# Antibody variants against a Clostridium phage gp6-like head-tail connector protein

The target has the sequence: MDLEQVKKFLRVDFSEDDTYITLLIDVAKEYIVDAVGKYDETSARYKLLLFNIVSTLYENRQYTIDRSNEKVAYTLKSIILQLQL

The starting antibody Fv, numbered sequentially along its heavy (H:) and light (L:) chains, is: VH: EVQLQESGPSLVKPSQTLSLTCSVTGDSDTDDLWSWIRKFPGNKLEYMGYIIDDGLTAYHPSLKSRISITRDTSKNQHYLQLSSVTTEDTATYYCANFGGEYWGEGTLVTVSA VL: DIVLTQSPATLSVTPGDSVSLSCRASQSVGSSLHWYQQKSHESPRLLIKYASTLLSGIPSRFSGSGSGTDFTLSINSVETEDFGMYFCQQDIGLIDTFGGGTKLEIK

Folding the sequences together gives this model.
Amino acid sequence: MDLEQVKKFLRVDFSEDDTYITLLIDVAKEYIVDAVGKYDETSARYKLLLFNIVSTLYENRQYTIDRSNEKVAYTLKSIILQLQL
Amino acid sequence: EVQLQESGPSLVKPSQTLSLTCSVTGDSDTDDLWSWIRKFPGNKLEYMGYIIDDGLTAYHPSLKSRISITRDTSKNQHYLQLSSVTTEDTATYYCANFGGEYWGEGTLVTVSA
Amino acid sequence: DIVLTQSPATLSVTPGDSVSLSCRASQSVGSSLHWYQQKSHESPRLLIKYASTLLSGIPSRFSGSGSGTDFTLSINSVETEDFGMYFCQQDIGLIDTFGGGTKLEIK
């Protein structure tokens, strides 16, 4: 499912962060819906966007929430433009 | 600390192309997204568009056919071109960074015959 | 296109009054809603990021709240330096948008 696919994208091969990564997947979907109006579960482009948002959140988890929001906002604009969503 | 400054002509004739330069100076820790915004008479703000690091751009849908934002990274400048202007394009034009923490002083451009 | 609707358009107050300015989004923007002040002859000044985070150097009488579609900027005990225009802005959509503005003026 999304968790195992996301873990492969992140190159995480342990389970201690599974609950946290599951939360980040939900958060990333909310960001995408806020930015684009929907999240298409069947679209590879939406899945790649999801992976990049989760990666941004996971790699920057020690920053403040506002700092993480800034990185996510930039990532959304950049990836949406690159993927022509 | 980052400083932005707009430059270009203050008067443009209808049907011509408005061309502005944003010069960025100071110490920046970002490969940032650079925006153009304008304020119309009557205190209404319009976000015109932006350019990101890799040269990709996004534009306000109402301007899409007339706007071009470009950059010269060696000069740390980015440029606005707005073609086929009318008197309705009279506004104060600003450049700003992504976070909105840094804005240029703005430049008034009047479109008049 | 995400439309931000600010109300009221004009707010006339006496220094010392406390006020609230409204911004409503046409769709959810999460907490990606920011507030700017613009005084005459000045560039916009960012006051609040992400609905409620006050920028360094902004007086504590300013505060923000809300999420989703309904947002409020509050000024506790307005000072004479606070008069001017206030704009909300969202940056979650591909193209940012601004609200129509609220003019805060002396009664």

All structures and binding effects described here come from computation, not experiment.

## The surface around Leu81

The first candidate combines H:Leu56Asn in CDR-H2 with L:Leu94Val in CDR-L3. H:Leu56 rests against the target's Leu81 and Gln82 (target residues carry no prefix), while L:Leu94 meets Ile80 and Leu81 and hydrogen-bonds to Lys77 through its backbone. With these mutations, the binder is predicted to hold the target about as firmly as before. Asparagine gives up Gln82 and valine gives up Leu81, apparently at little net cost. The starting design remains the parent.

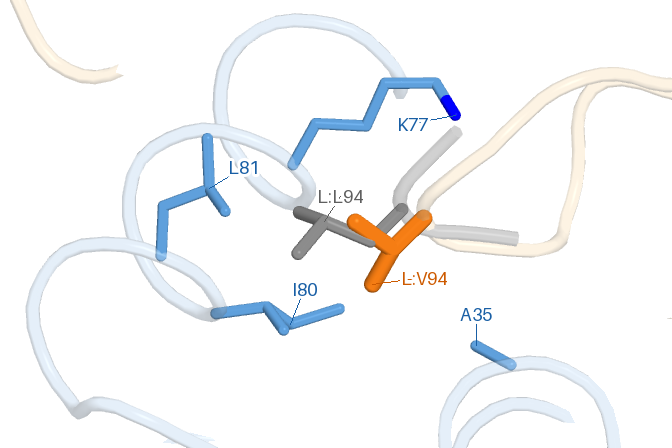
L:Leu94Val near Lys77, Ile80 and Leu81, with the old side chain gray, the new one orange and target residues blue. Each close-up shows one of several predicted models, with close polar atoms joined by dashes; only those that persist from model to model count as bonds in the text.

H:Ile52Arg and H:Thr57Tyr replace CDR-H2 residues that lie against Ser78 and graze Leu81, respectively. The computed result is weaker binding. No reliable pose emerges, so crowding by the larger side chains is only a conjecture.

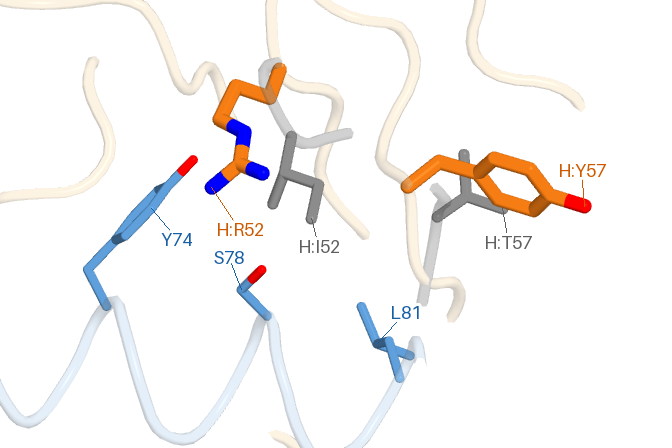
H:Ile52Arg and H:Thr57Tyr overlaid on the parent's pose, near Tyr74, Ser78 and Leu81.

H:Thr57Tyr next accompanies H:Tyr50Ser, which removes a ring lying against Lys77 and Leu81. The predicted verdict is a loss. Placement is again uncertain; serine cannot cover the same surface, but the shared H:Tyr57 could equally be responsible.

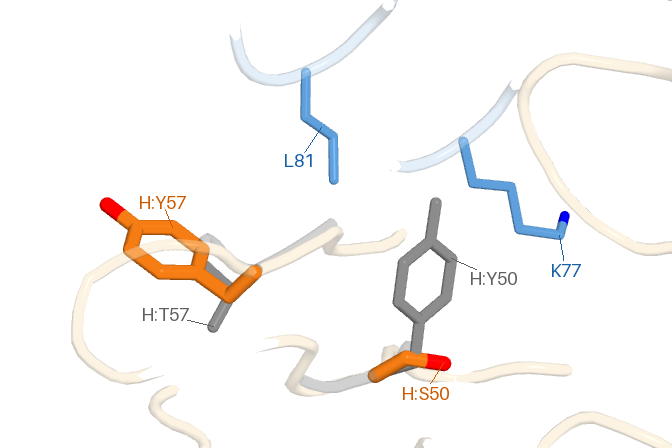
H:Thr57Tyr and H:Tyr50Ser overlaid on the parent's pose, near Lys77 and Leu81.

## The third loops and the Glu70–Leu81 helix

L:Leu94Val, at the Ile80 and Leu81 contact, is now combined with H:Gly99Pro and L:Ile95Leu, at positions that make no steady contact. Relative to the parent, this candidate is predicted to bind better. H:Pro99 settles against Glu70, and the like-charged H:Glu101 no longer lies close to it. L:Val94 touches Ile80 and Leu81, while L:Leu95 still has no stable partner. Proline may both add surface and stiffen CDR-H3, although its contribution is not isolated. All three mutations are carried forward.

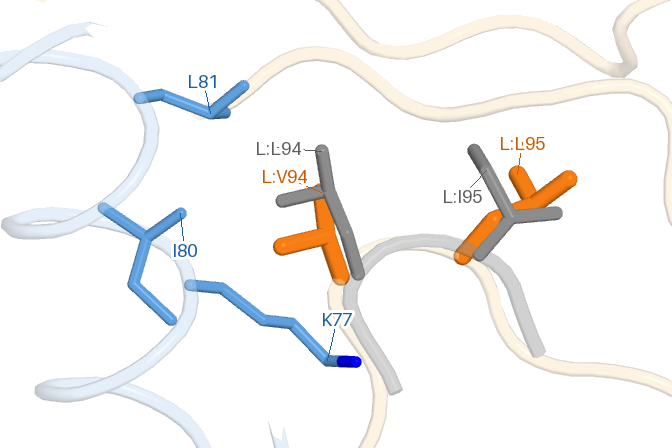
L:Leu94Val and L:Ile95Leu with Lys77, Ile80 and Leu81.

H:Phe98Met, L:Ser31Leu and L:Val94Ile alter a CDR-H3 ring seated on Ala73, Tyr74 and Lys77, a CDR-L1 serine brushing Asn69, and the valine beside Ile80 and Leu81. This binder is expected to underperform the parent. L:Ile94 adds Lys77 and L:Leu31 stays marginal, but methionine keeps no steady hold on the target, and H:Pro99 leaves Glu70. Losing the flat aromatic surface is the likeliest cause.

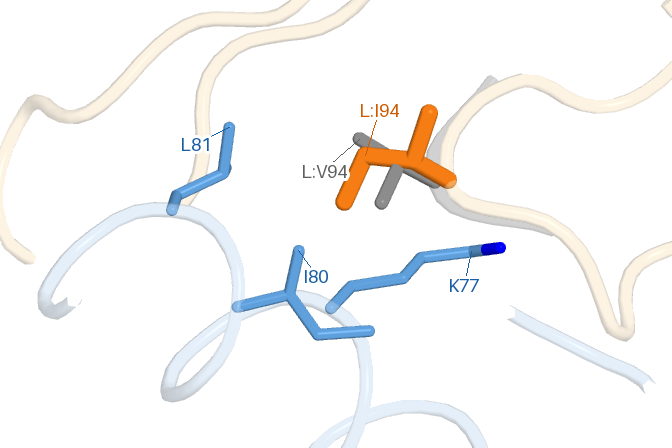
L:Val94Ile beside Lys77, Ile80 and Leu81.

## The Asp66–Glu70 segment and the Asp34 helix

L:Tyr50Ala truncates a CDR-L2 residue that covers Asp66, Asn69 and Glu70 and hydrogen-bonds to the Glu70 backbone. Its companion, H:Ser28Pro, has no steady contact to lose. With both, the modelled binder holds the target more firmly. Alanine touches only Asp66, which trades its hydrogen bond with L:Thr53 for a salt bridge with L:Lys49. Removing the ring may let this segment settle more favorably, though proline could also help by restraining CDR-H1. This candidate becomes the parent.

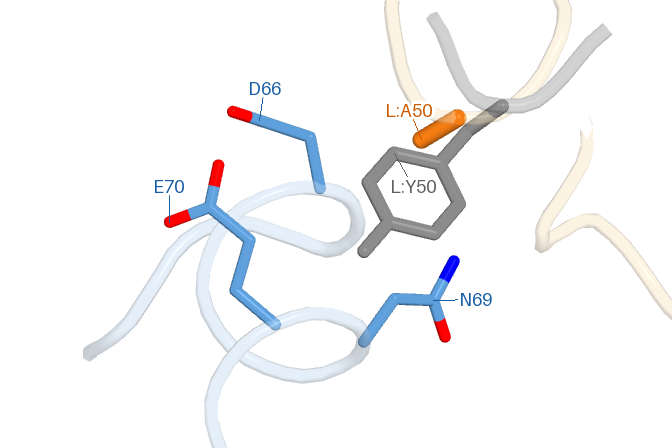
L:Tyr50Ala beside Asp66, Asn69 and Glu70.

H:Pro99Ala changes the residue against Glu70, and L:Ile92Met a CDR-L3 residue nestled among Tyr31, Asp34, Ala35 and Leu76. Computation gives much weaker binding. Alanine still reaches Glu70, but methionine loses Ala35 and Leu76, and L:Ser28 loses its hydrogen bond to Asp34. New heavy-chain hydrogen bonds do not compensate. The branched isoleucine may fit this hollow better, and the loop may also miss proline's rigidity.

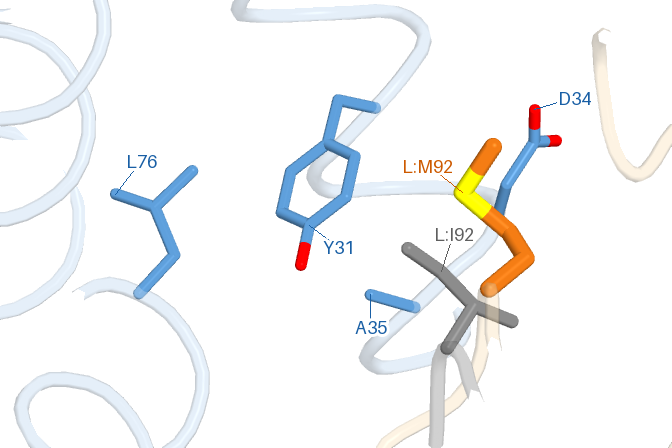
L:Ile92Met among Tyr31, Asp34, Ala35 and Leu76.

H:Leu56Asn returns at the contact with Leu81 and Gln82, together with L:Gly30Gln in CDR-L1, where glycine bonds to Asp34 through its backbone. The prediction is a gain. Glutamine both hydrogen-bonds to Asp34 and lies against it, while asparagine retains Leu81. L:Ser32 now bonds to Arg67 and L:Lys49 to the Ser68 backbone, although H:Asp31 loses a salt bridge to Lys71. Since H:Leu56Asn earlier belonged to a neutral pair, glutamine is the more plausible contributor. Both mutations enter the parent.

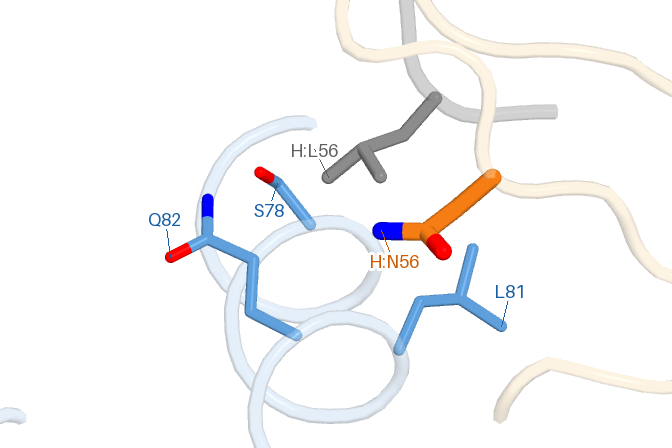
H:Leu56Asn near Ser78, Leu81 and Gln82.

## The charged contacts at Arg67, Glu70 and Lys77

L:Ser31Asp, L:Val94Arg and L:Asp96Trp replace a serine grazing Arg67, the valine against Lys77, Ile80 and Leu81, and a CDR-L3 aspartate salt-bridged to Lys77. Relative to the parent, predicted binding is far worse. The pose shifts: tryptophan finds no steady partner, arginine only skims Leu81 and Leu85, and L:Asp31 barely reaches Arg67, which loses its bonds to L:Asp91. Removing the counter-charge for Lys77 while placing a cation beside hydrophobic residues probably unsettles the interface.

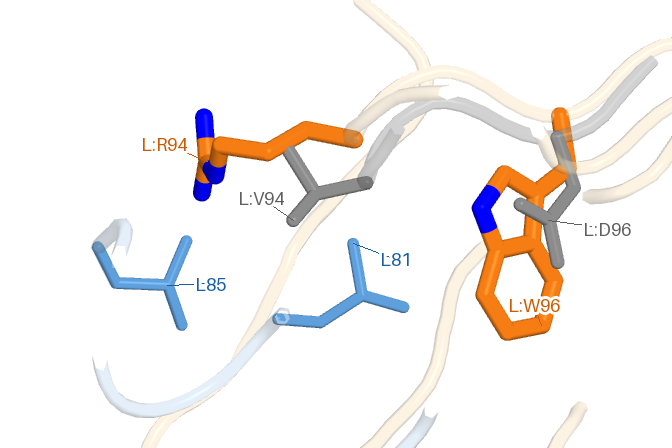
L:Val94Arg and L:Asp96Trp near Leu81 and Leu85, with the parent overlaid on the new pose.

L:Lys49Ser removes a framework lysine that bonds to the Ser68 backbone and pairs with Glu70, while L:Val94Met lengthens the side chain at Lys77, Ile80 and Leu81. This binder is predicted to fall far short of the parent. Methionine keeps Ile80 and Leu81, but serine makes no lasting contact, and L:Ser32 and L:Ala50 both release Arg67. The lysine's reach and charge appear to help secure this target loop.

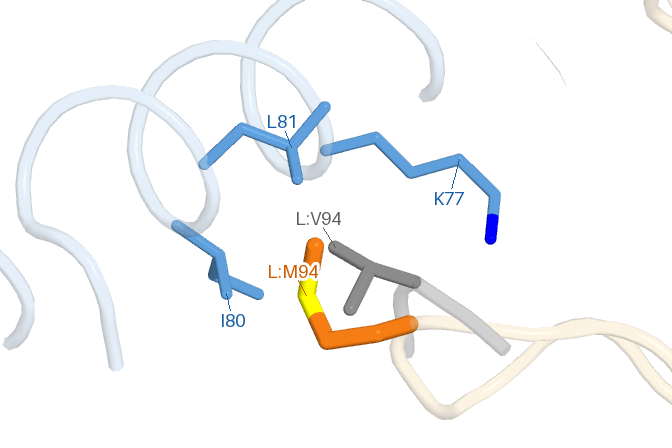
L:Val94Met beside Lys77, Ile80 and Leu81.

L:Gln27Tyr, L:Ser32Glu and L:Gly93Val each alter a hydrogen-bonding residue, whose partners are the Asp34 backbone, Arg67 and Lys77, respectively. With these mutations, the binder is expected to hold the target far less firmly. The complex cannot be modelled reliably, leaving the cause unresolved. Because L:Gly93 bonds through its backbone, there may be little room for a branched side chain.

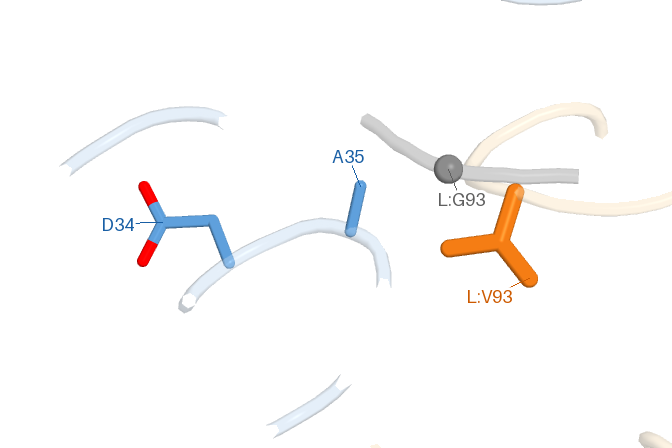
L:Gly93Val near Asp34 and Ala35.

H:Asn56Leu and L:Ala50Tyr restore two starting residues, replacing an asparagine against Leu81 and an alanine against Arg67 and Ser68. The computed outcome is weaker binding. Leucine regains Gln82, but tyrosine sits on Glu70 instead of the loop, while L:Lys49 loses Ser68 and L:Ser32 no longer rests against Arg67. Together with the earlier truncation, this suggests that a small residue at L:50 lets the loop approach.

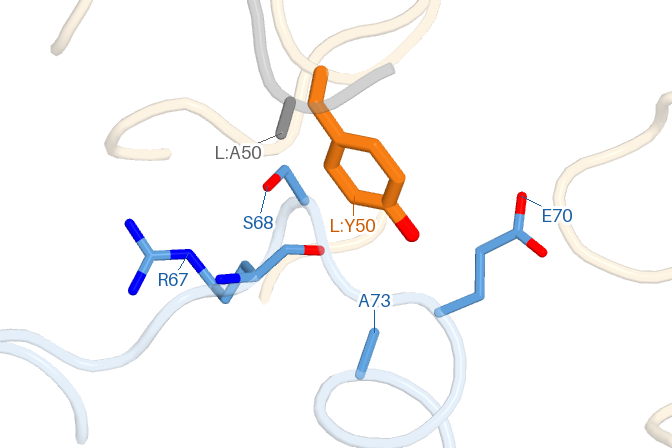
L:Ala50Tyr among Arg67, Ser68, Glu70 and Ala73.

H:Pro99Gly, L:Ile92Tyr and L:Val94Leu change the proline on Glu70, the isoleucine against Tyr31, Asp34 and Ala35, and the valine at Lys77, Ile80 and Leu81. The predicted verdict is a large loss, and no dependable pose is obtained. Glycine and leucine were both accommodated in the starting design, which casts suspicion on the bulky tyrosine, although greater CDR-H3 flexibility may contribute.

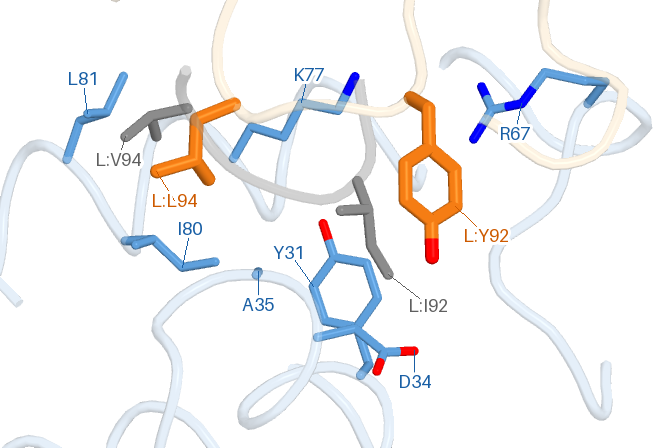
L:Val94Leu and L:Ile92Tyr with Tyr31, Asp34, Ala35, Lys77, Ile80 and Leu81.

L:Asp91Lys reverses the charge of a CDR-L3 residue that holds Arg67 by a salt bridge and a backbone hydrogen bond. It comes with H:Thr57His and L:Ser31Gly, at glancing contacts with Leu81 and Arg67. Relative to the parent, this candidate is predicted to bind much worse. Its placement is uncertain, but repulsion between the new lysine and Arg67 is a reasonable inference.

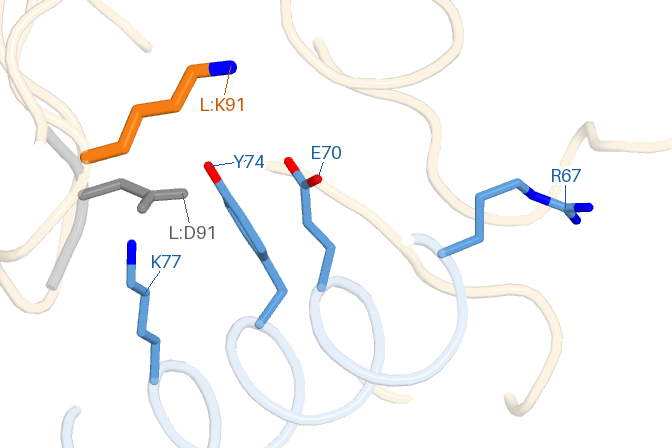
L:Asp91Lys near Arg67, Glu70, Tyr74 and Lys77.

## Contacts spanning the two helices

L:Gln30Asn shortens the amide bonded to Asp34, and L:Asp96Phe replaces the salt-bridge partner of Lys77. The modelled binder greatly underperforms the parent. Asparagine scarcely reaches Asp34, and phenylalanine lies against Lys77 without balancing its charge; H:Phe98 also loses Lys77. Either missing polar interaction could account for the decline.

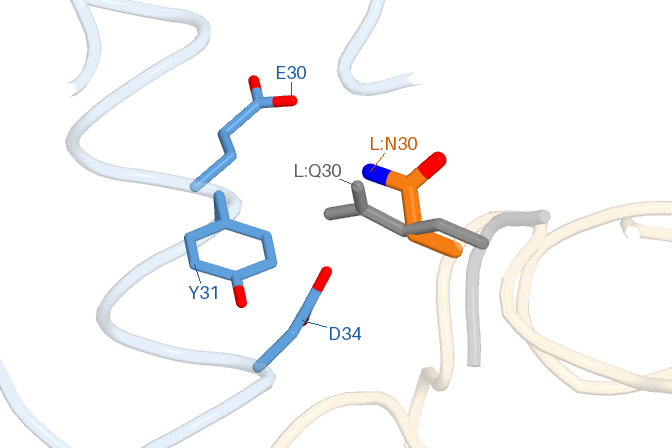
L:Gln30Asn near Glu30, Tyr31 and Asp34.

H:Tyr50Arg replaces the ring against Leu81, while L:Lys49Asn removes the lysine engaging Ser68 and Glu70. With this pair, the binder is predicted to hold the target much less firmly. No trustworthy pose is available, but arginine would bring positive charge near Lys77, and asparagine cannot form the Glu70 salt bridge.

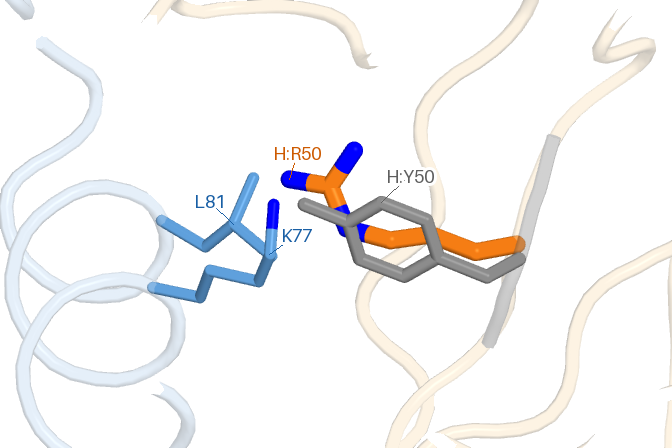
H:Tyr50Arg overlaid on the parent's pose, near Lys77 and Leu81.

H:Phe98Trp enlarges the ring on Ala73, Tyr74 and Lys77, and L:Gln30Thr shortens the partner of Asp34. Computed binding is far weaker. Tryptophan keeps the phenylalanine's contacts and adds Glu70, yet threonine only brushes Asp34 and Ile65, and the bonds from L:Ser32 to Arg67 and L:Lys49 to Ser68 disappear. Threonine is probably too short, and the larger ring may also disturb the neighboring loop.

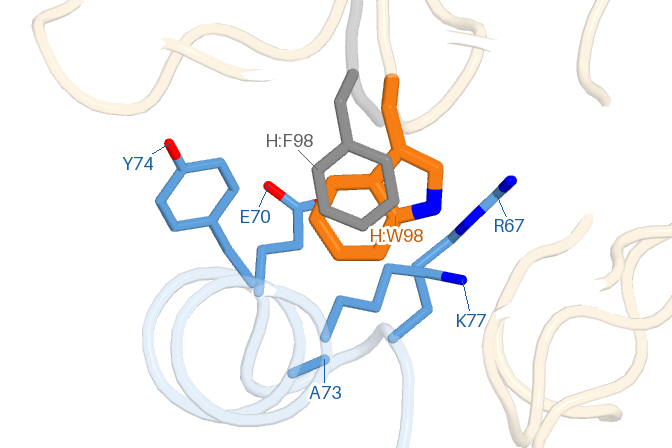
H:Phe98Trp among Arg67, Glu70, Ala73, Tyr74 and Lys77.

L:Thr53Ile alters a CDR-L2 contact with Ser68, and L:Asp96Tyr replaces the aspartate paired with Lys77. The prediction is a large loss. Isoleucine makes no steady contact, tyrosine merely rests on Lys77, and H:Phe98 loses Ala73 and Tyr74. All three aromatic replacements at L:96 accompany severe predicted losses, which points to a need for the acid, though none is tested alone.

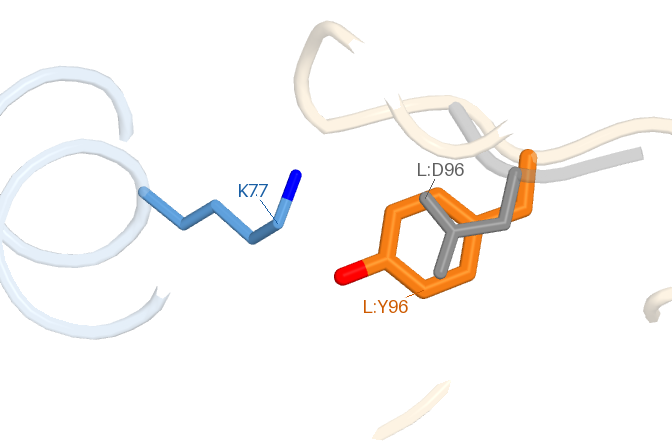
L:Asp96Tyr beside Lys77.

## What the predictions favor

The best design carries H:Ser28Pro, H:Leu56Asn, H:Gly99Pro, L:Gly30Gln, L:Tyr50Ala, L:Leu94Val and L:Ile95Leu. Its interface is confidently modelled, and it is predicted to bind far better than the starting design.

Its sequence is: VH: EVQLQESGPSLVKPSQTLSLTCSVTGDPDTDDLWSWIRKFPGNKLEYMGYIIDDGNTAYHPSLKSRISITRDTSKNQHYLQLSSVTTEDTATYYCANFPGEYWGEGTLVTVSA VL: DIVLTQSPATLSVTPGDSVSLSCRASQSVQSSLHWYQQKSHESPRLLIKAASTLLSGIPSRFSGSGSGTDFTLSINSVETEDFGMYFCQQDIGVLDTFGGGTKLEIK

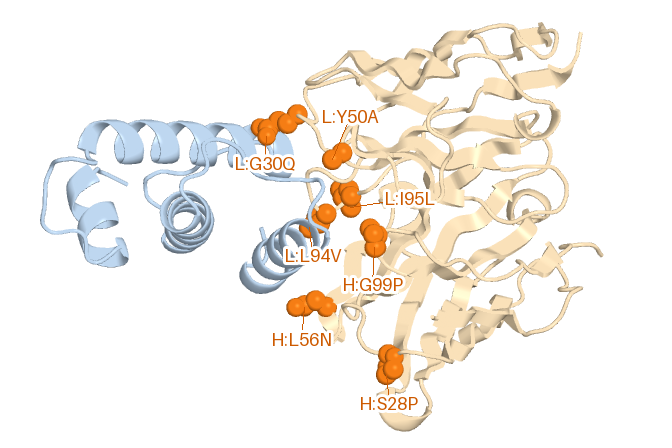
The final complex, with the target pale blue, the binder pale orange and side chains differing from the start as orange spheres.

Because mutations come in groups, preferences at single positions remain inferences. The predictions favor complementary charges: L:Asp96 for Lys77, L:Asp91 for Arg67 and L:Lys49 for Glu70. Around these, they favor phenylalanine at H:98 against Ala73 and Tyr74, proline at H:99 against Glu70, tyrosine at H:50 and isoleucine at H:52 near Leu81, and a compact aliphatic residue at L:94 against Ile80 and Leu81.

On the other helix, the preferred partners are isoleucine at L:92, against Tyr31 and Ala35, and glutamine at L:30, long enough to bond to Asp34. The Arg67–Ser68 loop appears to suit small neighbors, namely L:Ala50 and L:Ser32.

The changes to avoid are removing or reversing the paired charges, shortening L:Gln30, and adding bulk at L:50, L:92 or L:93. An extra hydrophobic contact does not appear to repay the loss of a well-placed salt bridge or hydrogen bond to Lys77 or Asp34.